Designing a minibinder against an Actinoplanes BLUF domain-containing protein

This site on a BLUF domain-containing protein from Actinoplanes mixes hydrophobic side chains with charges of both signs and exposed backbone. A binder must cover the greasy surface without taking polar groups out of water and leaving them unpaired.

Target sequence: MMLSRLLYYSEEHDVGVHGVLRILDEARAGNQREQITGVLAFDRRWFLQCLEGSREVVTRKFLAIARDPRHTGVTLMAFEEVGERLFPDWSMGAINVIDRGSFHPPSMTASSALDTLCGLQAAGATM

Starting binder, 64 residues: QNKGKYRSLLKLFKDAEAELKKEGKLPKKVKDFYDKVVKDFKEGKDKVKKEVEELLKMLIEAIK

This is the structural model for those sequences.
Amino acid sequence: MMLSRLLYYSEEHDVGVHGVLRILDEARAGNQREQITGVLAFDRRWFLQCLEGSREVVTRKFLAIARDPRHTGVTLMAFEEVGERLFPDWSMGAINVIDRGSFHPPSMTASSALDTLCGLQAAGATM
Amino acid sequence: QNKGKYRSLLKLFKDAEAELKKEGKLPKKVKDFYDKVVKDFKEGKDKVKKEVEELLKMLIEAIK
Repeated sequence: MMLSRLLYYSEEHDVGVHGVLRILDEARAGNQREQITGVLAFDRRWFLQCLEGSREVVTRKFLAIARDPRHTGVTLMAFEEVGERLFPDWSMGAINVIDRGSFHPPSMTASSALDTLCGLQAAGATM
Repeated sequence: QNKGKYRSLLKLFKDAEAELKKEGKLPKKVKDFYDKVVKDFKEGKDKVKKEVEELLKMLIEAIK
């Protein structure tokens, strides 16, 4: 299988934790069925999301995401072939960063955005 | 058995629980079930997968 990783950010309009739960609930079954894994980080303004899966499926999912009215300014940061998943057991996770200091995806490189998502996941490990 | 996938979701669910509590909308049953799922998660129990799905459903219902 040709495994791809896609990274994007967007501006959301304070959908809140409850809004993100609804997004996860809507996405979860489809992502599992289509073998998409990934993680969504959010605060009151920004989404930063990573998607992993087959090239065709990830492309189709991203196009649907870009049409979603719950955010604007969808900006692709990276789309590349990869050797393995970074988030292999997550059909979709979400990370609330509202109170975690600076979070500004437009200022990030693709590499620093991936480091940020990986670091946020690791911080959840201390729960 | 990657603990990371459920740990992130349980943290998000805790944040949702806190918002419901602040609004006076958190049923005791939901809080008690959350505490049970966290305990089962820390003990590495396989049933956590089904429990997380049920907890999401309970939280979505409480939000309405």

All structures and binding outcomes here are predictions drawn from a modelled interface, and none is measured.

The binder initially meets the target with helices 1 and 3. Each variant is compared with the parent sequence, the best design so far. Target residues are always identified as such, and all others belong to the binder.

1. What does K5H/K11R, in helix 1, do? Prediction: Modelled affinity is about the same, and the parent sequence stays. H5 keeps the lysine's contact with target W90 but loses target D89, while R11 only grazes target M127, where K11 had no steady partner.

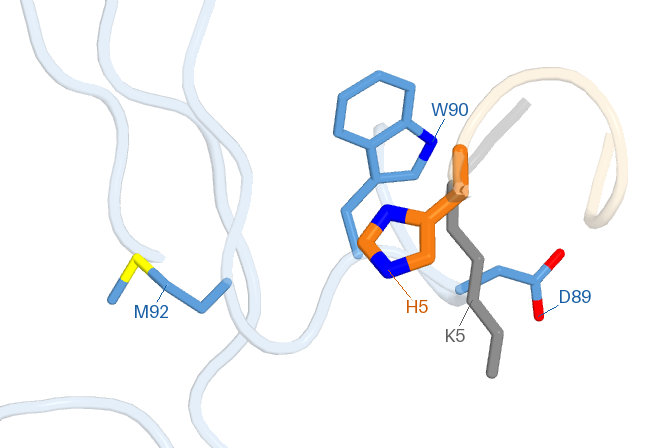
K5H beside target D89, W90 and M92, with the old side chain gray, the new one orange and target residues blue. Dashes in these pictures mark polar contacts in a single prediction; the text goes by what most predictions agree on, which may be fewer bonds.

2. How does Q1S/K57D, at the N terminus and in helix 3, fare? Prediction: It is predicted to improve binding and becomes the parent sequence. K57 had no lasting contact, whereas D57 forms a salt bridge with target R28, despite the like charge of nearby target D25. E53 and L56 also gain contacts with that arginine. Position 1 stays out of the interface, so D57 is the likelier contributor, though it is not tested alone.

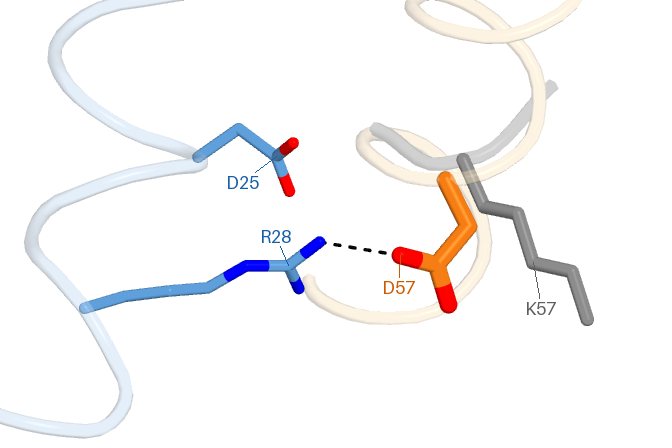
K57D with target D25 and R28.

3. What follows from K3R/L56F, in helices 1 and 3? Prediction: Expected binding hardly changes, so neither substitution is kept. Position 3 remains unengaged. F56 adds target L24 and D25 to the leucine's contacts with target L21 and R28, but L59 and I60 each give up some packing, perhaps offsetting the ring's wider reach.

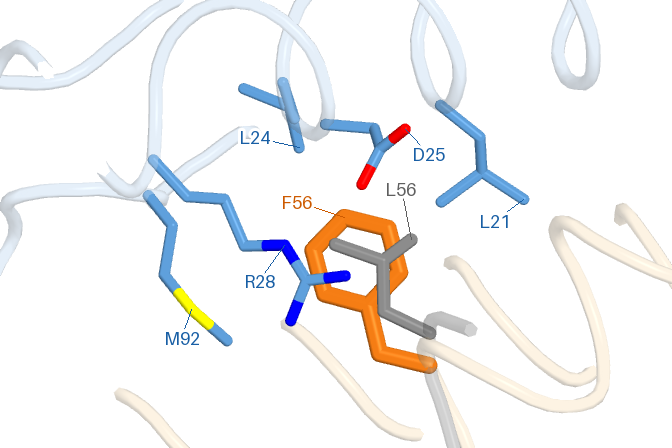
L56F among target L21, L24, D25 and R28.

4. What is the effect of L56H/L59D, both in helix 3? Prediction: Computed affinity falls sharply, and the pair is discarded. Both leucines lay against target L21, and the variant cannot be placed reliably on the target. Polar or charged groups probably make a poor cover for this hydrophobic patch.

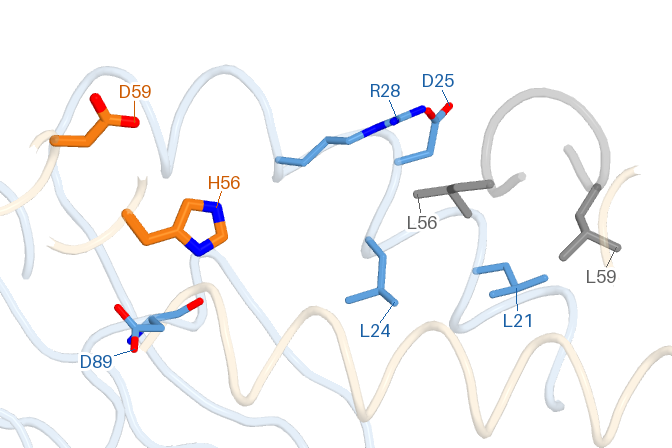
L56H/L59D laid onto the earlier design's pose, near target L21, L24, D25 and R28.

5. How does K5D/F13M, in helix 1, compare? Prediction: It is predicted to impair binding and is dropped. D5 trades the lysine's hydrogen bond to the backbone of target D89 for one to target Q121, and M13 loses the phenylalanine's contact with target L21. Either an acid beside an acidic loop or the reduced hydrophobic packing could be responsible.

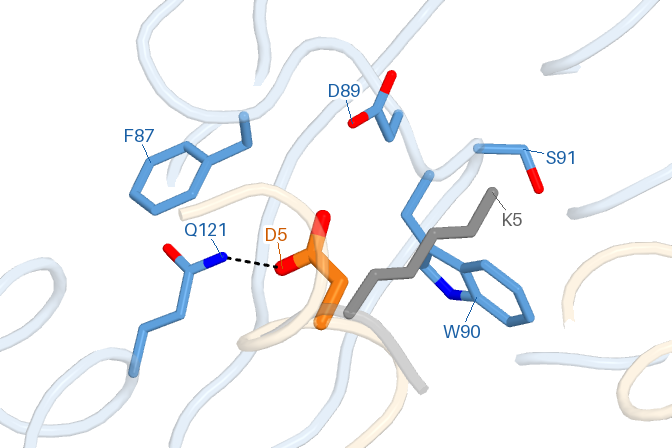
K5D with target D89, W90 and Q121.

6. What happens with R7H/I60F, in helices 1 and 3? Prediction: A large loss of affinity is predicted, and the parent sequence stands. R7 rested on target A125, and I60 on target L21, R22 and D25. The phenyl ring may be too bulky there, but the variant has no dependable modelled arrangement to show the cause.

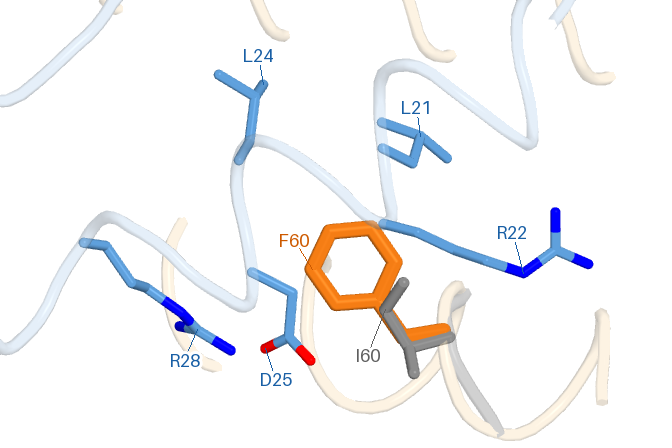
I60F laid onto the earlier design's pose, near target L21, R22 and D25.

7. What comes of S8I/E19Q, in helix 1? Prediction: Predicted affinity holds level, and neither substitution carries forward. S8 only brushed the target, while I8 packs against target W90, I95, Q121 and G124. Q19 lies against target H18 as the glutamate did. The added packing brings no evident net benefit.

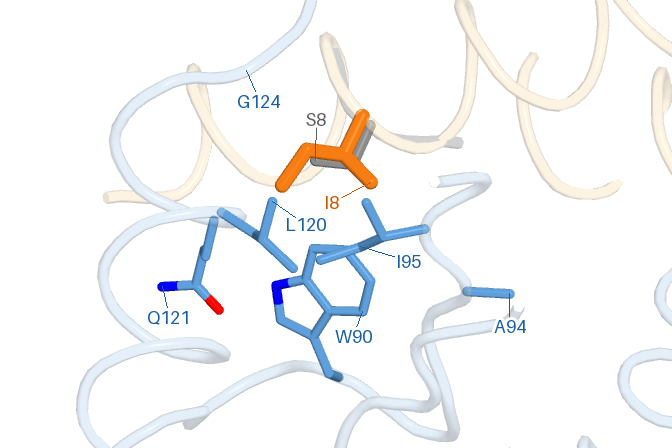
S8I among target W90, I95, Q121 and G124.

8. How does K5L/E19F, also in helix 1, fare? Prediction: It is predicted to impair binding greatly and is set aside. L5 still touches target W90, but its side chain cannot hydrogen-bond to the backbone of target D89. F19 stays against target H18, while L20 loses that contact and L56 leaves target L21. The cost may be spread across both helices.

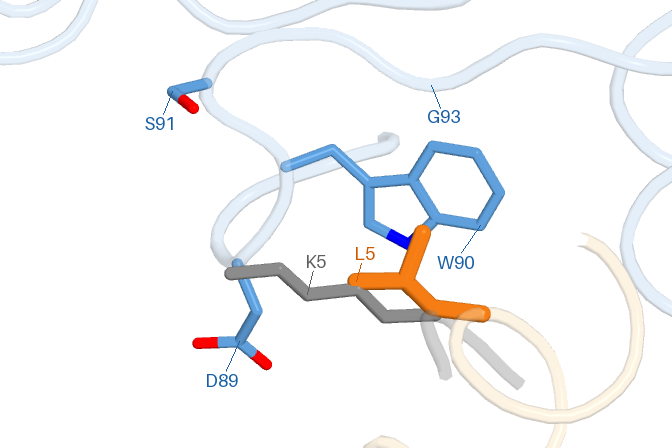
K5L with target D89, W90, S91 and G93.

9. What does R7G/S8T, at adjacent helix 1 positions, do? Prediction: Predicted affinity rises sharply, making this the parent sequence. T8 settles against target I95 and Q121, where serine made only glancing contacts. G7 gives up the arginine's packing on target A125, which K3 now takes over. N2 gains a hydrogen bond to target D89, and K5 one to the backbone of target G38. Removing the long arginine may let the helix seat better, though the two substitutions cannot be separated.

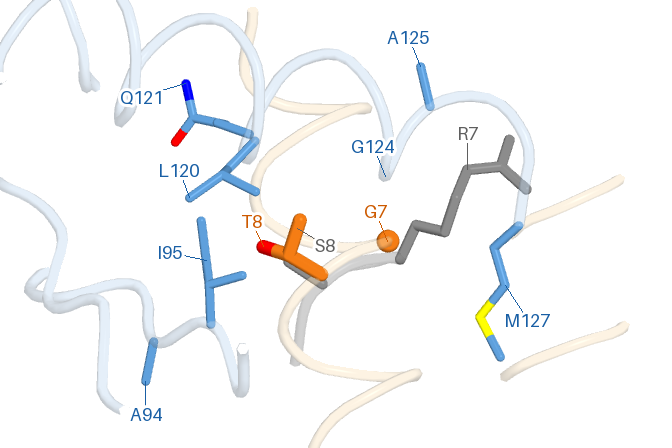
R7G/S8T near target I95, Q121, G124, A125 and M127.

10. What follows from T8N/K11R, in helix 1? Prediction: The pair is predicted to improve binding and joins the parent sequence. N8 keeps the threonine's contact with target I95 and adds hydrogen bonds to the backbone of target L120 and Q121, a role that suits an amide. R11 bonds to the backbone of target A123 as K11 did, although it sits near the positive target R100. K11R brought no gain alongside K5H, which points tentatively to N8.

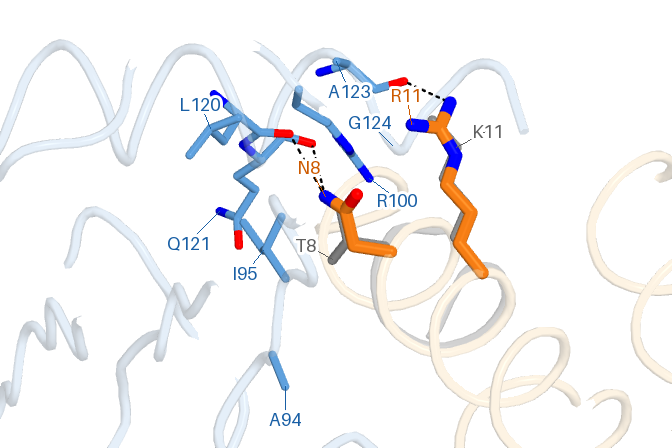
T8N/K11R with target I95, R100, L120, Q121 and A123.

11. How does K3R/E53D, in helices 1 and 3, compare? Prediction: Computed binding is essentially unchanged, leaving the parent sequence in place. The shorter D53 retains the salt bridge to target R28 and the hydrogen bond to target W90, but loses target S91. R3 adds a bond to the backbone of target A125. Both charges and most contacts survive, which may explain the tie.

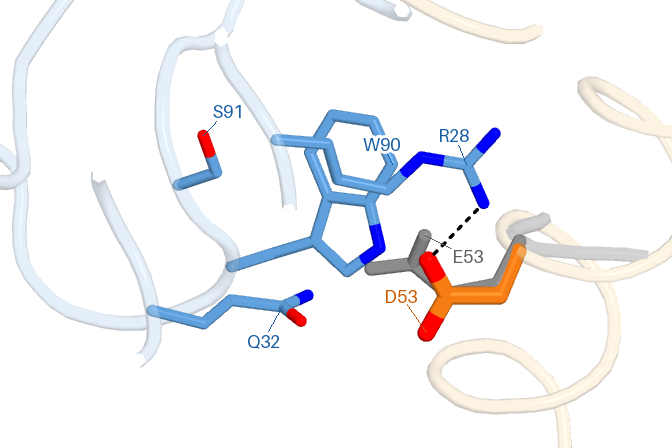
E53D with target R28, Q32, W90 and S91.

12. What is the effect of K5L/K49N, in helices 1 and 3? Prediction: Predicted affinity falls, and the variant is not kept. In the parent sequence, K5 now hydrogen-bonds to the backbone of target G38, F87, P88 and S91, whereas leucine merely rests on target W90. N49 loses the salt bridge to target D89. Either loss of polar pairing could matter.

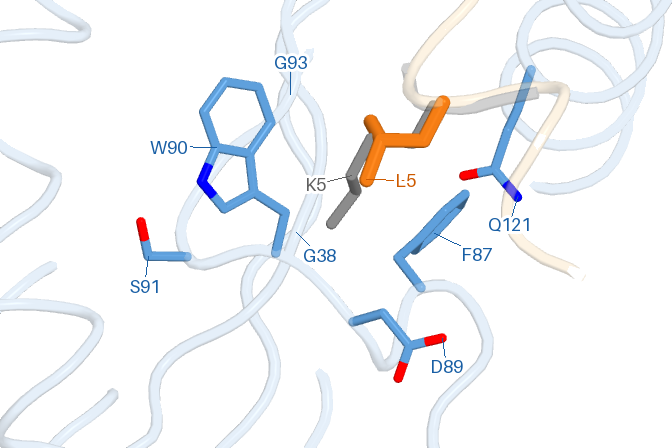
K5L among target G38, F87, W90 and S91.

13. What happens with R11W/E23G, in helix 1? Prediction: Binding is expected to weaken greatly, so the parent sequence stays. W11 loses the arginine's bond to the backbone of target A123 and finds no steady partner. E23 only skimmed target H18, but glycine loses even that and may loosen the helix. Lost contacts at K5 and E19 suggest a wider disturbance.

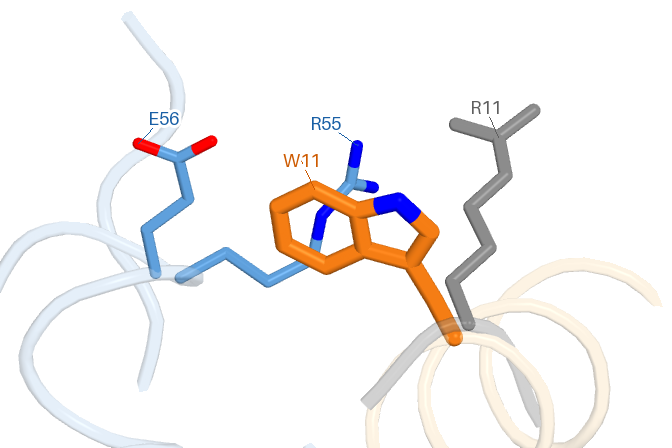
R11W with target R55 and E56, the old binder laid onto the new pose.

14. What comes of L9F/V38A, in helices 1 and 2? Prediction: Modelled affinity drops steeply, and both substitutions are discarded. L9 fitted against target G93, while the larger F9 meets target W90 instead. A38 no longer reaches target M127. F13 and L56 also lose target L21, suggesting that the changed sizes upset the surrounding packing.

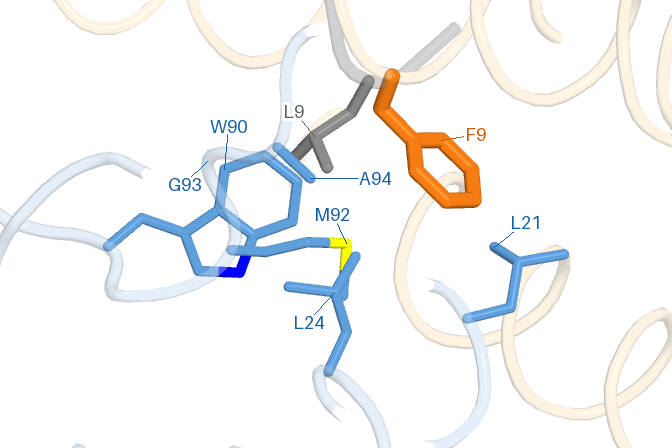
L9F near target L21, W90, M92 and G93.

15. How does N2S/L20Y, in the N-terminal loop and helix 1, fare? Prediction: It is predicted to impair binding severely and is dropped. S2 hydrogen-bonds to target D89, which N2 only brushed in the parent sequence, and Y20 keeps the leucine's contact with target H18. However, K49 loses its salt bridge and L56 leaves target L24. Tyrosine may shift the binder, but the local contacts do not explain so large an effect.

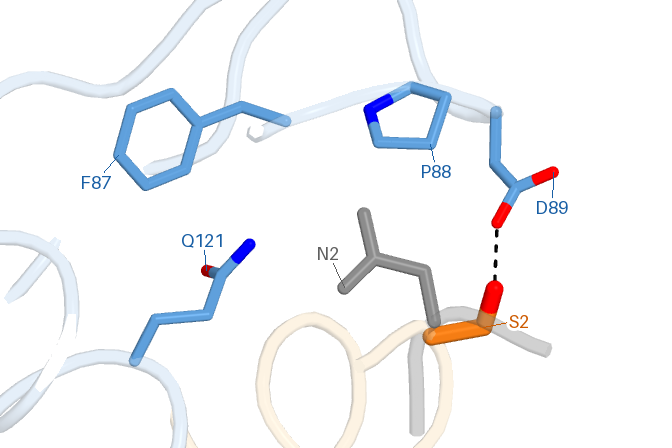
N2S with target F87, P88, D89 and Q121.

16. What does A16S/I63M, in helices 1 and 3, do? Prediction: Little changes in predicted affinity, and the parent sequence is retained. S16 exchanges the alanine's packing on target L21 for a hydrogen bond to target H18, while M63 extends from target H18 to target L21 and R22. Contacts lost by E19 and K49 may cancel these gains.

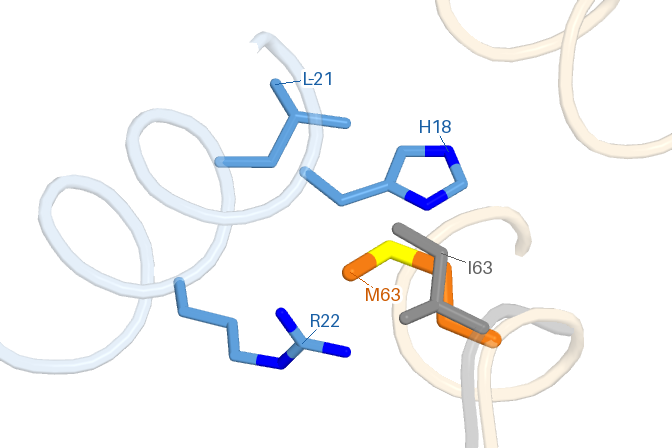
I63M with target H18, L21 and R22.

The best design overall is variant 10, which carries Q1S/R7G/S8N/K11R/K57D. It is predicted to bind far better than the starting design, and its interface is modelled with confidence.

Final sequence: SNKGKYGNLLRLFKDAEAELKKEGKLPKKVKDFYDKVVKDFKEGKDKVKKEVEELLDMLIEAIK

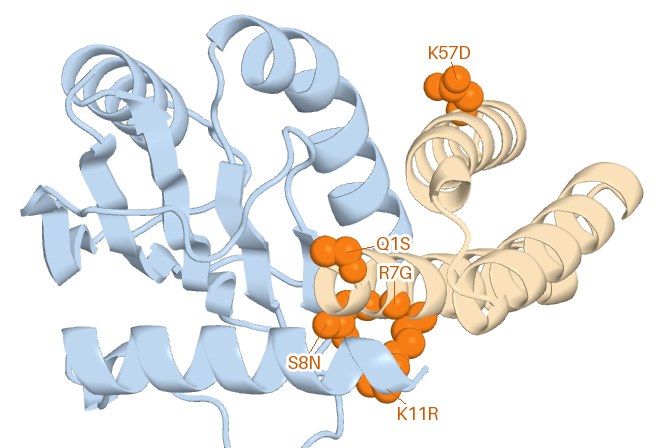
The whole final complex, with the target pale blue, the binder pale orange and side chains that differ from the start as orange spheres.

The predictions favor a hydrophobic cover over target L21, supplied by L12, F13, A16, L56, L59 and I60, with E19, L20 and I63 against target H18. Around it they favor polar side chains that reach the target's backbone: lysine at position 5, asparagine at 8 next to glycine at 7, and arginine or lysine at 11. Acids at 53 and 57 pair with target R28, and K49 pairs with target D89.

Because the substitutions come in pairs, the cautions for single positions are inferences. The predictions disfavor leucine or aspartate at 5, polar groups at 56 and 59 together, and lost packing at 13 or 38. Variants with new aromatic rings at 9, 11, 19, 20 or 60 are all predicted to bind far more weakly, although phenylalanine appears tolerated at 56.